Scientist: How does a nanobody grip a site that mixes strand backbone, helices and side chains of both charges? Our target is a YlxR domain-containing protein from Bacillota.

Target: MKKRKIPMRKCVGCQEMMPKKSLLRVVITPDDETHIDTTGKKSGRGSYVCYDEECLNKAMKNKGLEKSLKAKINKEMYETIDYSIKRYNLLNKGNNEI

Starting nanobody: QVQLVESGGGSVQAGGSLRLSCAASGSVSSIIFMAWFRQAPGKGREGVAVIGSKTYYADAVKGRFTISQDNAKNTLYLQMNSLKPEDTAMYYCAAVVTIRDRTVRLSPEEYNYWGQGTQVTVSS

Folding the sequences together gives this model.
């Protein structure tokens, strides 16, 4: 039995509810700036995608991040998200799909 | 949080080589980009090289310095070849964990975490 609830968020790529800590966060701050926030602590409205290249591809095709944040996400930001996903998976080898 | 510790600095004759290392610890999965900066006496901190989705070098070091990383060991490297007296500086490792669109990657203001530095001295 767990002593505390695990925060869950929806991935805008695959639409599945996932533990918040397993997701990459993109946040829009009160100043209308879009940030990649790998800590989860940046103030603002967040949108989430799995650390999975397929989920990122789905989110890009359906504009899930833009719709959720009501903001434009440029190509360089998407390249940085992709890099972060690849790096995360390399560092956490045990996160293979079941 | 992230801790960064540089090593590999030292004194070398002009034309020589050094390899700097930066060991990252703590929340290392949160790191988006890593970079090397340097600060010569009486000058501001200036960007040397950045590794991330793309690699960037300052013009003064292009072709002589190579940035690399070993993600399995959470270690950033700077291979410095053909060293010149002008390369004499304190060298700092830096990491960013939040990044906005329009970030200037060689700007020190964009980096969240810094090491304490390692001295590189190049004599004539």
């Amino acid at each position: 039995m767990k002593k505390r609830k695990i925060p869950m968020r929806k991935c805008v790529g695959c639409q599945e509810m996932m533990p918040k800590k397993s997701l990459l966060r993109v946040v829009i701050t009160p100043d209308d700036e879009t940030h990649i926030d790998t800590t989860g602590k940046k103030s603002g409205r967040g949108s989430y995608v799995c650390y999975d290249e397929e989920c990122l591809n789905k989110a890009m095709k359906n504009k899930g991040l833009e719709k959720s944040l009501k903001a434009k996400i440029n190509k360089e930001m998407y390249e940085t998200i992709d890099y972060s996903i690849k790096r995360y998976n390399l560092l956490n080898k045990g996160n293979n799909e079941i | 949080q992230v801790q960064l510790v540089e090593s590999g600095g030292g004194s070398v004759q002009a034309g020589g080589s050094l390899r700097l290392s930066c060991a990252a610890s703590g929340s290392v999965s949160s790191i988006i980009f890593m970079a090397w900066f340097r600060q010569a006496p009486g000058k501001g901190r200036e960007g040397v090289a950045v590794i991330g989705s793309k690699t960037y070098y300052a013009d003064a070091v292009k072709g002589r310095f190579t940035i690399s990383q070993d993600n399995a060991k959470n270690t950033l490297y700077l291979q410095m070849n053909s060293l010149k007296p002008e390369d004499t500086a304190m060298y700092y490792c830096a990491a960013v964990v939040t990044i906005r669109d329009r970030t200037v990657r060689l700007s020190p203001e964009e980096y969240n975490y810094w090491g304490q530095g390692t001295q590189v001295t190049v004599s004539s």

Colleague: All structures and binding effects here are computed rather than measured. Numbering is sequential along each chain, not an antibody scheme. Substituted residues are the binder's, and their partners the target's.

Scientist: Arg105, in the binder's CDR3 loop, forms a salt bridge with the target's Glu76. Is binding enhanced by Arg105Tyr?

Colleague: Yes, predicted binding is enhanced, making this the current lead. Tyrosine only grazes Thr80 and the salt bridge goes, so the contacts don't explain the gain.

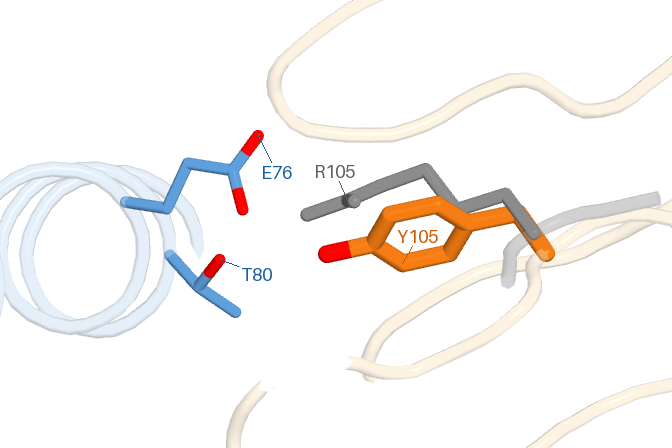
Arg105Tyr near Glu76 and Thr80, with the old side chain gray, the new one orange and target residues blue. Only one of the repeated predictions is pictured each time, with dashes for its possible hydrogen bonds; the text goes by what most predictions agree on, which may be fewer bonds.

Scientist: Thr98, in CDR3, rests against Asp37. Tell me whether Thr98Ile affects binding.

Colleague: Predicted binding improves, and we keep it. Isoleucine also reaches His35, Thr39 and Lys42, probably covering more surface while its branched shape suits an extended backbone.

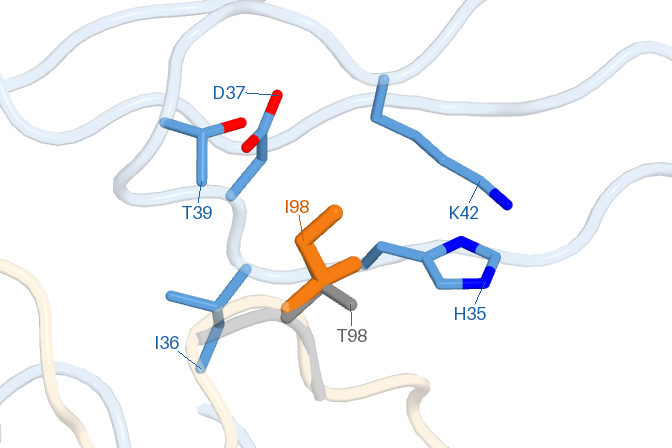
Thr98Ile beside His35, Asp37, Thr39 and Lys42.

Scientist: From that position against His35, Asp37, Thr39 and Lys42, does Ile98Phe bind more or less avidly?

Colleague: Much less avidly, in the model. Phenylalanine loses His35, and the binder's Asp101 loses a hydrogen bond to Thr34. A rigid ring may fit poorly here.

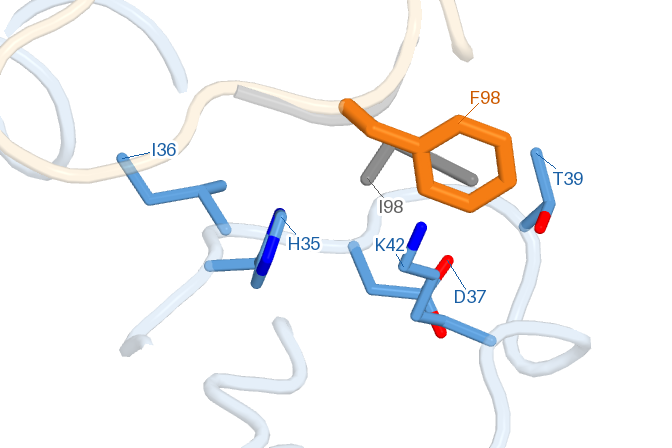
Ile98Phe beside His35, Asp37, Thr39 and Lys42.

Scientist: Arg102, in CDR3, has no steady partner. Briefly: Arg102Asn and binding?

Colleague: No real predicted effect, so arginine stays. Asparagine just brushes Asn74, suggesting neither side chain contributes much.

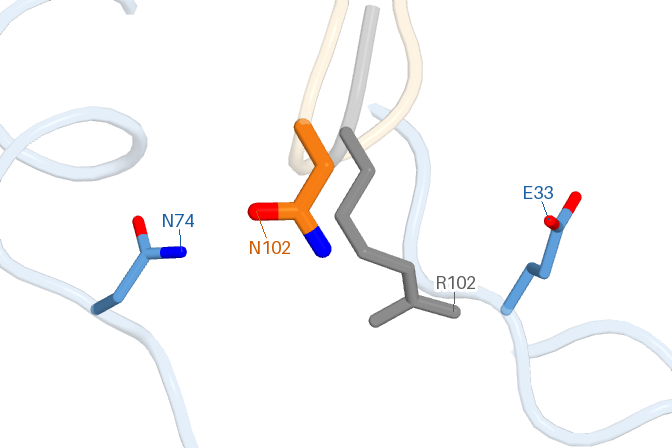
Arg102Asn near Glu33 and Asn74.

Scientist: Back to Ile98, lying on His35, Asp37, Thr39 and Lys42. Would Ile98Tyr hold the target more firmly?

Colleague: No, far less firmly, by prediction. Tyrosine loses His35 and Thr39, and the binder's Arg100 loses its salt bridge to Glu33. Both aromatics seem too bulky.

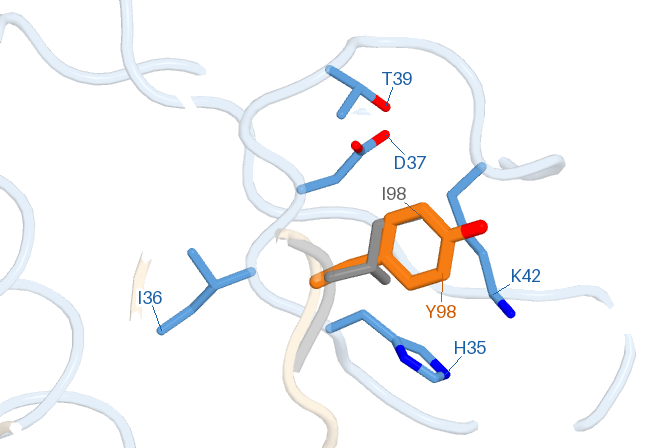
Ile98Tyr beside His35, Asp37, Thr39 and Lys42.

Scientist: Phe33, in CDR1, packs against Thr80 and Tyr83. Does binding get worse or better with Phe33Trp?

Colleague: Worse, the model suggests. Tryptophan keeps Thr80 but loses Tyr83, perhaps because the larger ring sits awkwardly against this helix.

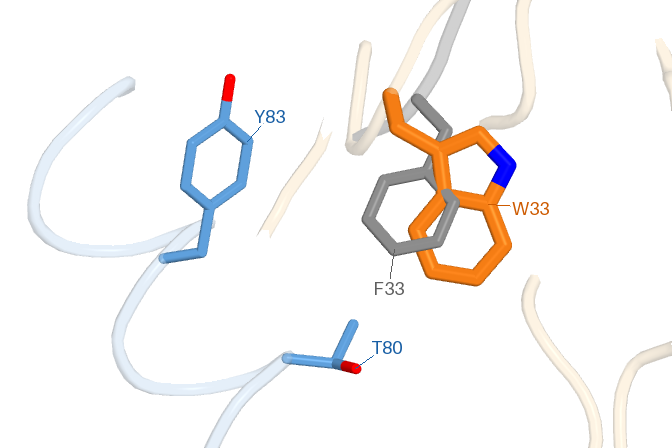
Phe33Trp beside Thr80 and Tyr83.

Scientist: Its neighbor Ile32 nestles against Ile36 and Thr38. Does Ile32Asn enhance binding?

Colleague: No, predicted binding is greatly diminished. Asparagine hydrogen-bonds to Ser84 but gives up both contacts. One polar bond apparently cannot replace that hydrophobic packing.

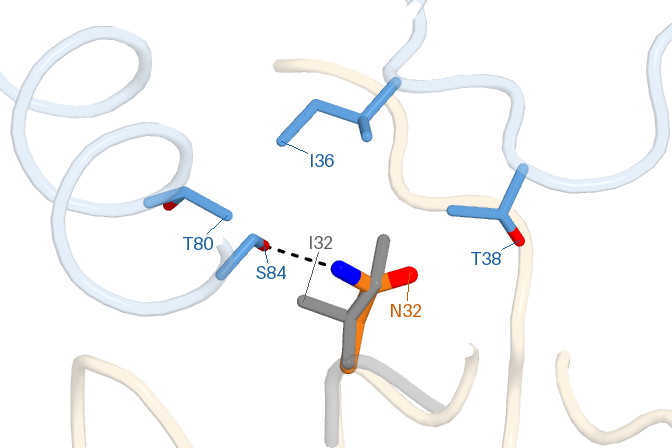
Ile32Asn among Ile36, Thr38, Thr80 and Ser84.

Scientist: Ile32 touches Ile36 and Thr38, and Tyr56 in CDR2 skims Glu76. Asp101 in CDR3 hydrogen-bonds to Thr34 and touches Met77, near the like-charged Glu33. Does Ile32Asp+Tyr56Arg+Asp101Gln affect binding?

Colleague: Predicted binding weakens sharply, and no reliable placement emerges, so there are no contacts to read. Burying a charge at position 32 is a plausible cause, but the three effects can't be separated.

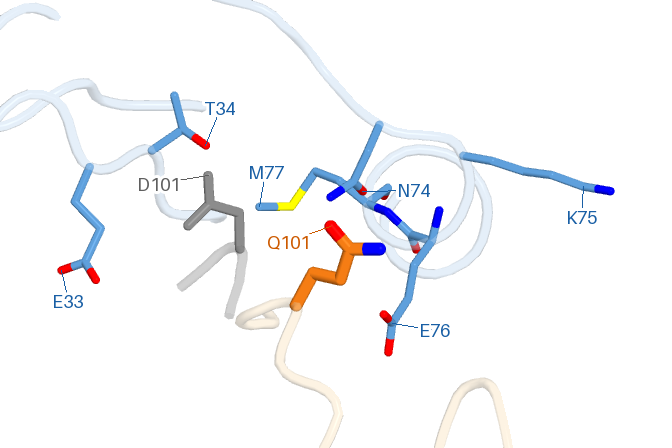
Asp101Gln near Glu33, Thr34, Asn74 and Met77, with the variant laid onto the earlier design's pose.

Scientist: Val97, in CDR3, touches Thr39 and hydrogen-bonds through its backbone to Thr38. After Val97Asn, is binding more or less avid?

Colleague: Apparently neither; predicted binding is about unchanged, and valine stays. Asparagine keeps those contacts, probably because the hydrogen bonds need only backbone.

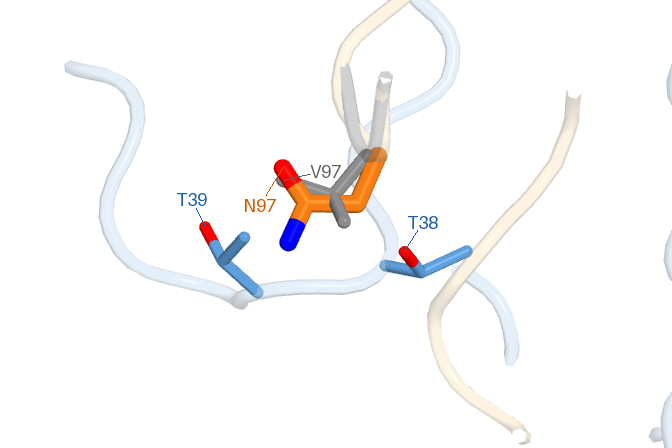
Val97Asn beside Thr38 and Thr39.

Scientist: Ile31, in CDR1, packs against Arg87 and binds it through a backbone hydrogen bond. Ile31Met and binding?

Colleague: Impairs it, in the prediction. Both contacts persist, so they don't explain the loss, though methionine's flexibility might.

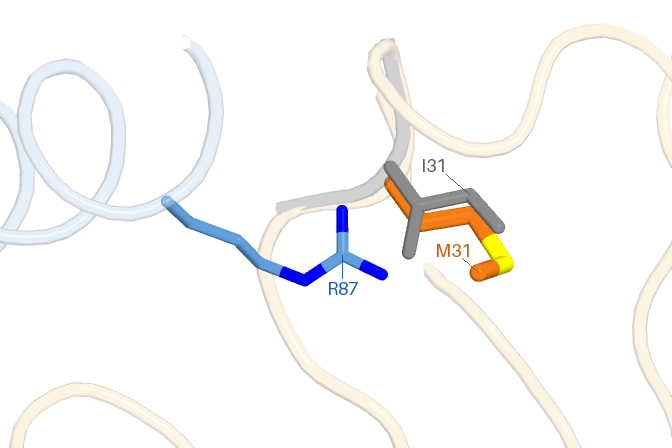
Ile31Met beside Arg87.

Scientist: In CDR2, Gly52 grazes Tyr83, Ser53 rests on it, and Lys54 pairs with Glu79. Would Gly52Trp+Ser53Trp+Lys54His hold on more firmly?

Colleague: No, the modelled hold is much weaker. Trp52 packs against Thr80 and Tyr83, and Trp53 against Glu79 and Tyr83, but the binder's Phe33 loses both partners and His54 finds none. Crowding and the lost salt bridge may both contribute.

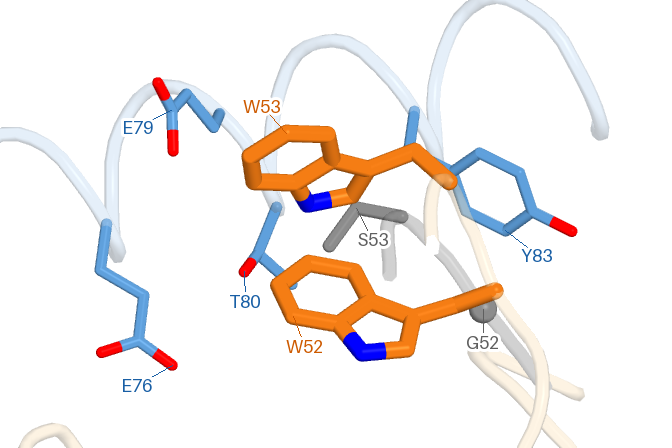
Gly52Trp and Ser53Trp near Glu76, Glu79, Thr80 and Tyr83.

Scientist: Ile99, in CDR3, pairs backbone to backbone with Ile36. Is binding worse or better with Ile99Val?

Colleague: Better, by prediction, and this becomes the current lead. Valine keeps the pairing and packs against Ile36 and Thr80. Being one carbon smaller may let it settle more neatly.

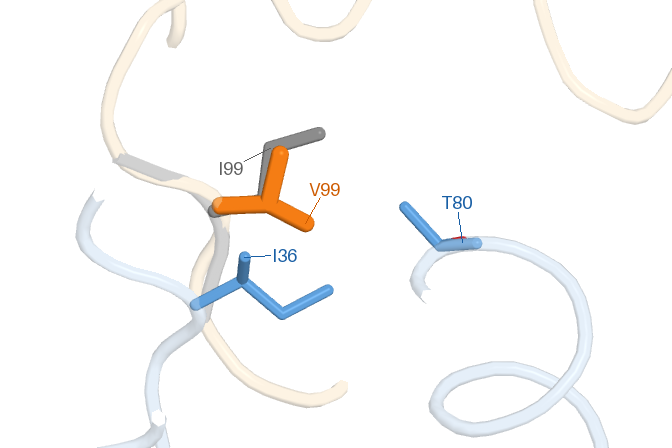
Ile99Val beside Ile36 and Thr80.

Scientist: Ser53 now lies against Glu79 and Tyr83. Is binding enhanced by Ser53Val?

Colleague: No, predicted binding is essentially unaltered, so serine remains. Valine adds Thr80, but the binder's Lys54 loses its salt bridge to Glu79, possibly cancelling the benefit.

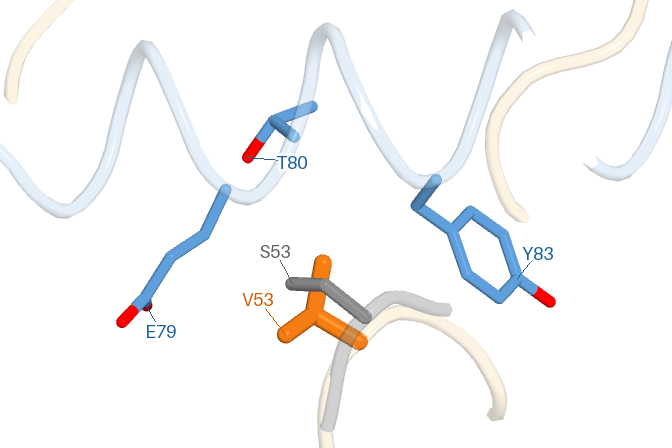
Ser53Val beside Glu79, Thr80 and Tyr83.

Scientist: Ser30 in CDR1 and Asp101 make backbone hydrogen bonds to Thr38 and Thr34 respectively, while Ser53 touches Glu79 and Tyr83. Tell me whether Ser30Leu+Ser53Ala+Asp101Ala affects binding.

Colleague: Computed binding improves, and all three carry forward. The old contacts hold, Leu30 adds packing against Thr38, and the backbones of the binder's Ala101 and Arg102 hydrogen-bond to Glu33. Extra packing and removing a negative charge near Glu33 could both help, but no substitution can be credited alone.

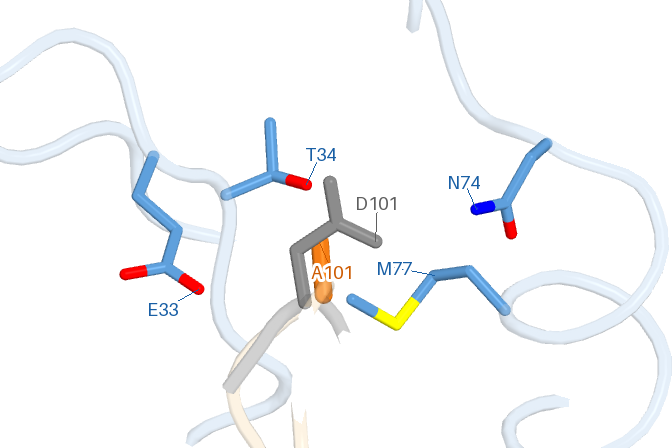
Asp101Ala near Glu33, Thr34, Asn74 and Met77.

Scientist: Tyr105 now packs against Glu76 and hydrogen-bonds to it. After Tyr105Gly, does the binder bind more or less avidly?

Colleague: Far less avidly, the model indicates. Glycine makes no lasting contact, and the binder's Val99 stops packing on Ile36. Tyrosine may brace the loop as well as engage the helix.

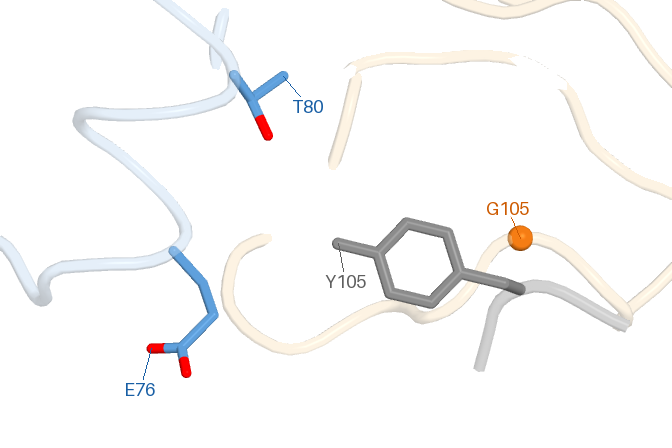
Tyr105Gly near Glu76 and Thr80.

Scientist: Val99 pairs with Ile36 and packs against it. Briefly: the reversal Val99Ile?

Colleague: It impairs predicted binding. Both contacts remain, but the binder's Lys54 loses Glu79 and its Arg102 loses Glu33. The extra carbon may nudge the fit, consistent with the earlier preference for valine.

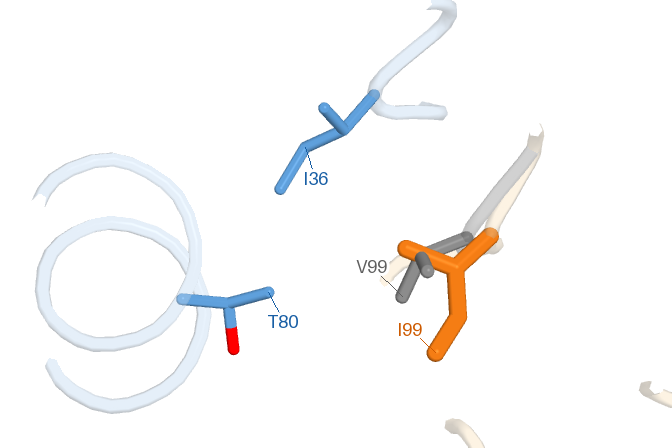
Val99Ile beside Ile36 and Thr80.

Scientist: Ile31 still packs against Arg87, with its backbone hydrogen bond. Would Ile31Glu grip more firmly?

Colleague: No, much less firmly in the model, although glutamate keeps that bond and forms a salt bridge with Arg87. Taken with methionine, this suggests that isoleucine's branched, nonpolar shape matters more than charge pairing.

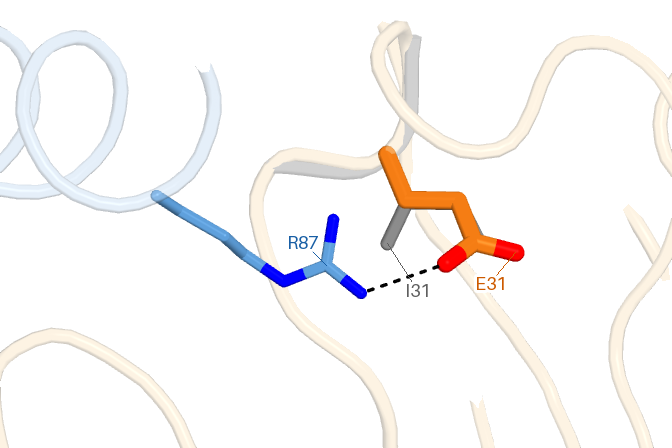
Ile31Glu beside Arg87.

Scientist: Tyr56 only brushes Glu76. Does binding get worse or better with Tyr56Arg alone?

Colleague: Most likely neither, according to the prediction, so tyrosine stays. Arginine forms a salt bridge with Glu76, whose benefit may be offset by shedding water from both charges.

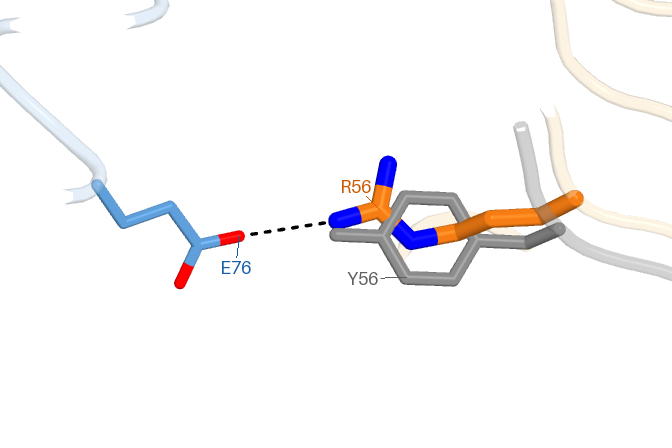
Tyr56Arg beside Glu76.

Scientist: Which design comes out best overall?

Colleague: The one carrying Ser30Leu+Ser53Ala+Thr98Ile+Ile99Val+Asp101Ala+Arg105Tyr. It is predicted to bind far better than the start, with a confidently modelled interface.

Final nanobody: QVQLVESGGGSVQAGGSLRLSCAASGSVSLIIFMAWFRQAPGKGREGVAVIGAKTYYADAVKGRFTISQDNAKNTLYLQMNSLKPEDTAMYYCAAVVIVRARTVYLSPEEYNYWGQGTQVTVSS

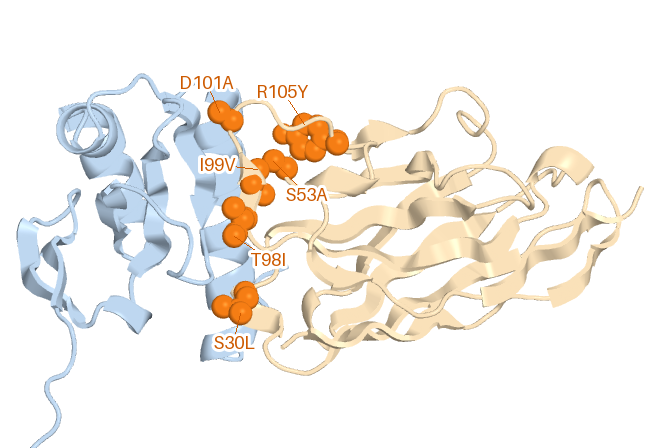
The final complex, with the target pale blue, the binder pale orange and side chains that differ from the start as orange spheres.

Scientist: So what does this target want from a binder?

Colleague: The predictions favor a CDR3 whose backbone, at binder positions 97, 99 and 101, pairs with the target's Thr38, Ile36 and Thr34. Along it they favor branched, nonpolar side chains, isoleucine at 98 and the smaller valine at 99, followed by tyrosine at 105 against the target's Glu76.

In CDR1 they favor isoleucine at 31 against the target's Arg87, isoleucine at 32 against Ile36 and Thr38, and phenylalanine over tryptophan at 33. The binder's Leu30, Ala53 and Ala101 are supported only as a set, while positions 56, 97 and 102 tolerate the individual swaps tried.

They disfavor aromatics at 98, polar residues at 31 or 32, glycine at 105 and, tentatively, bulky rings at both 52 and 53. A new salt bridge alone is no reason to expect tighter binding here.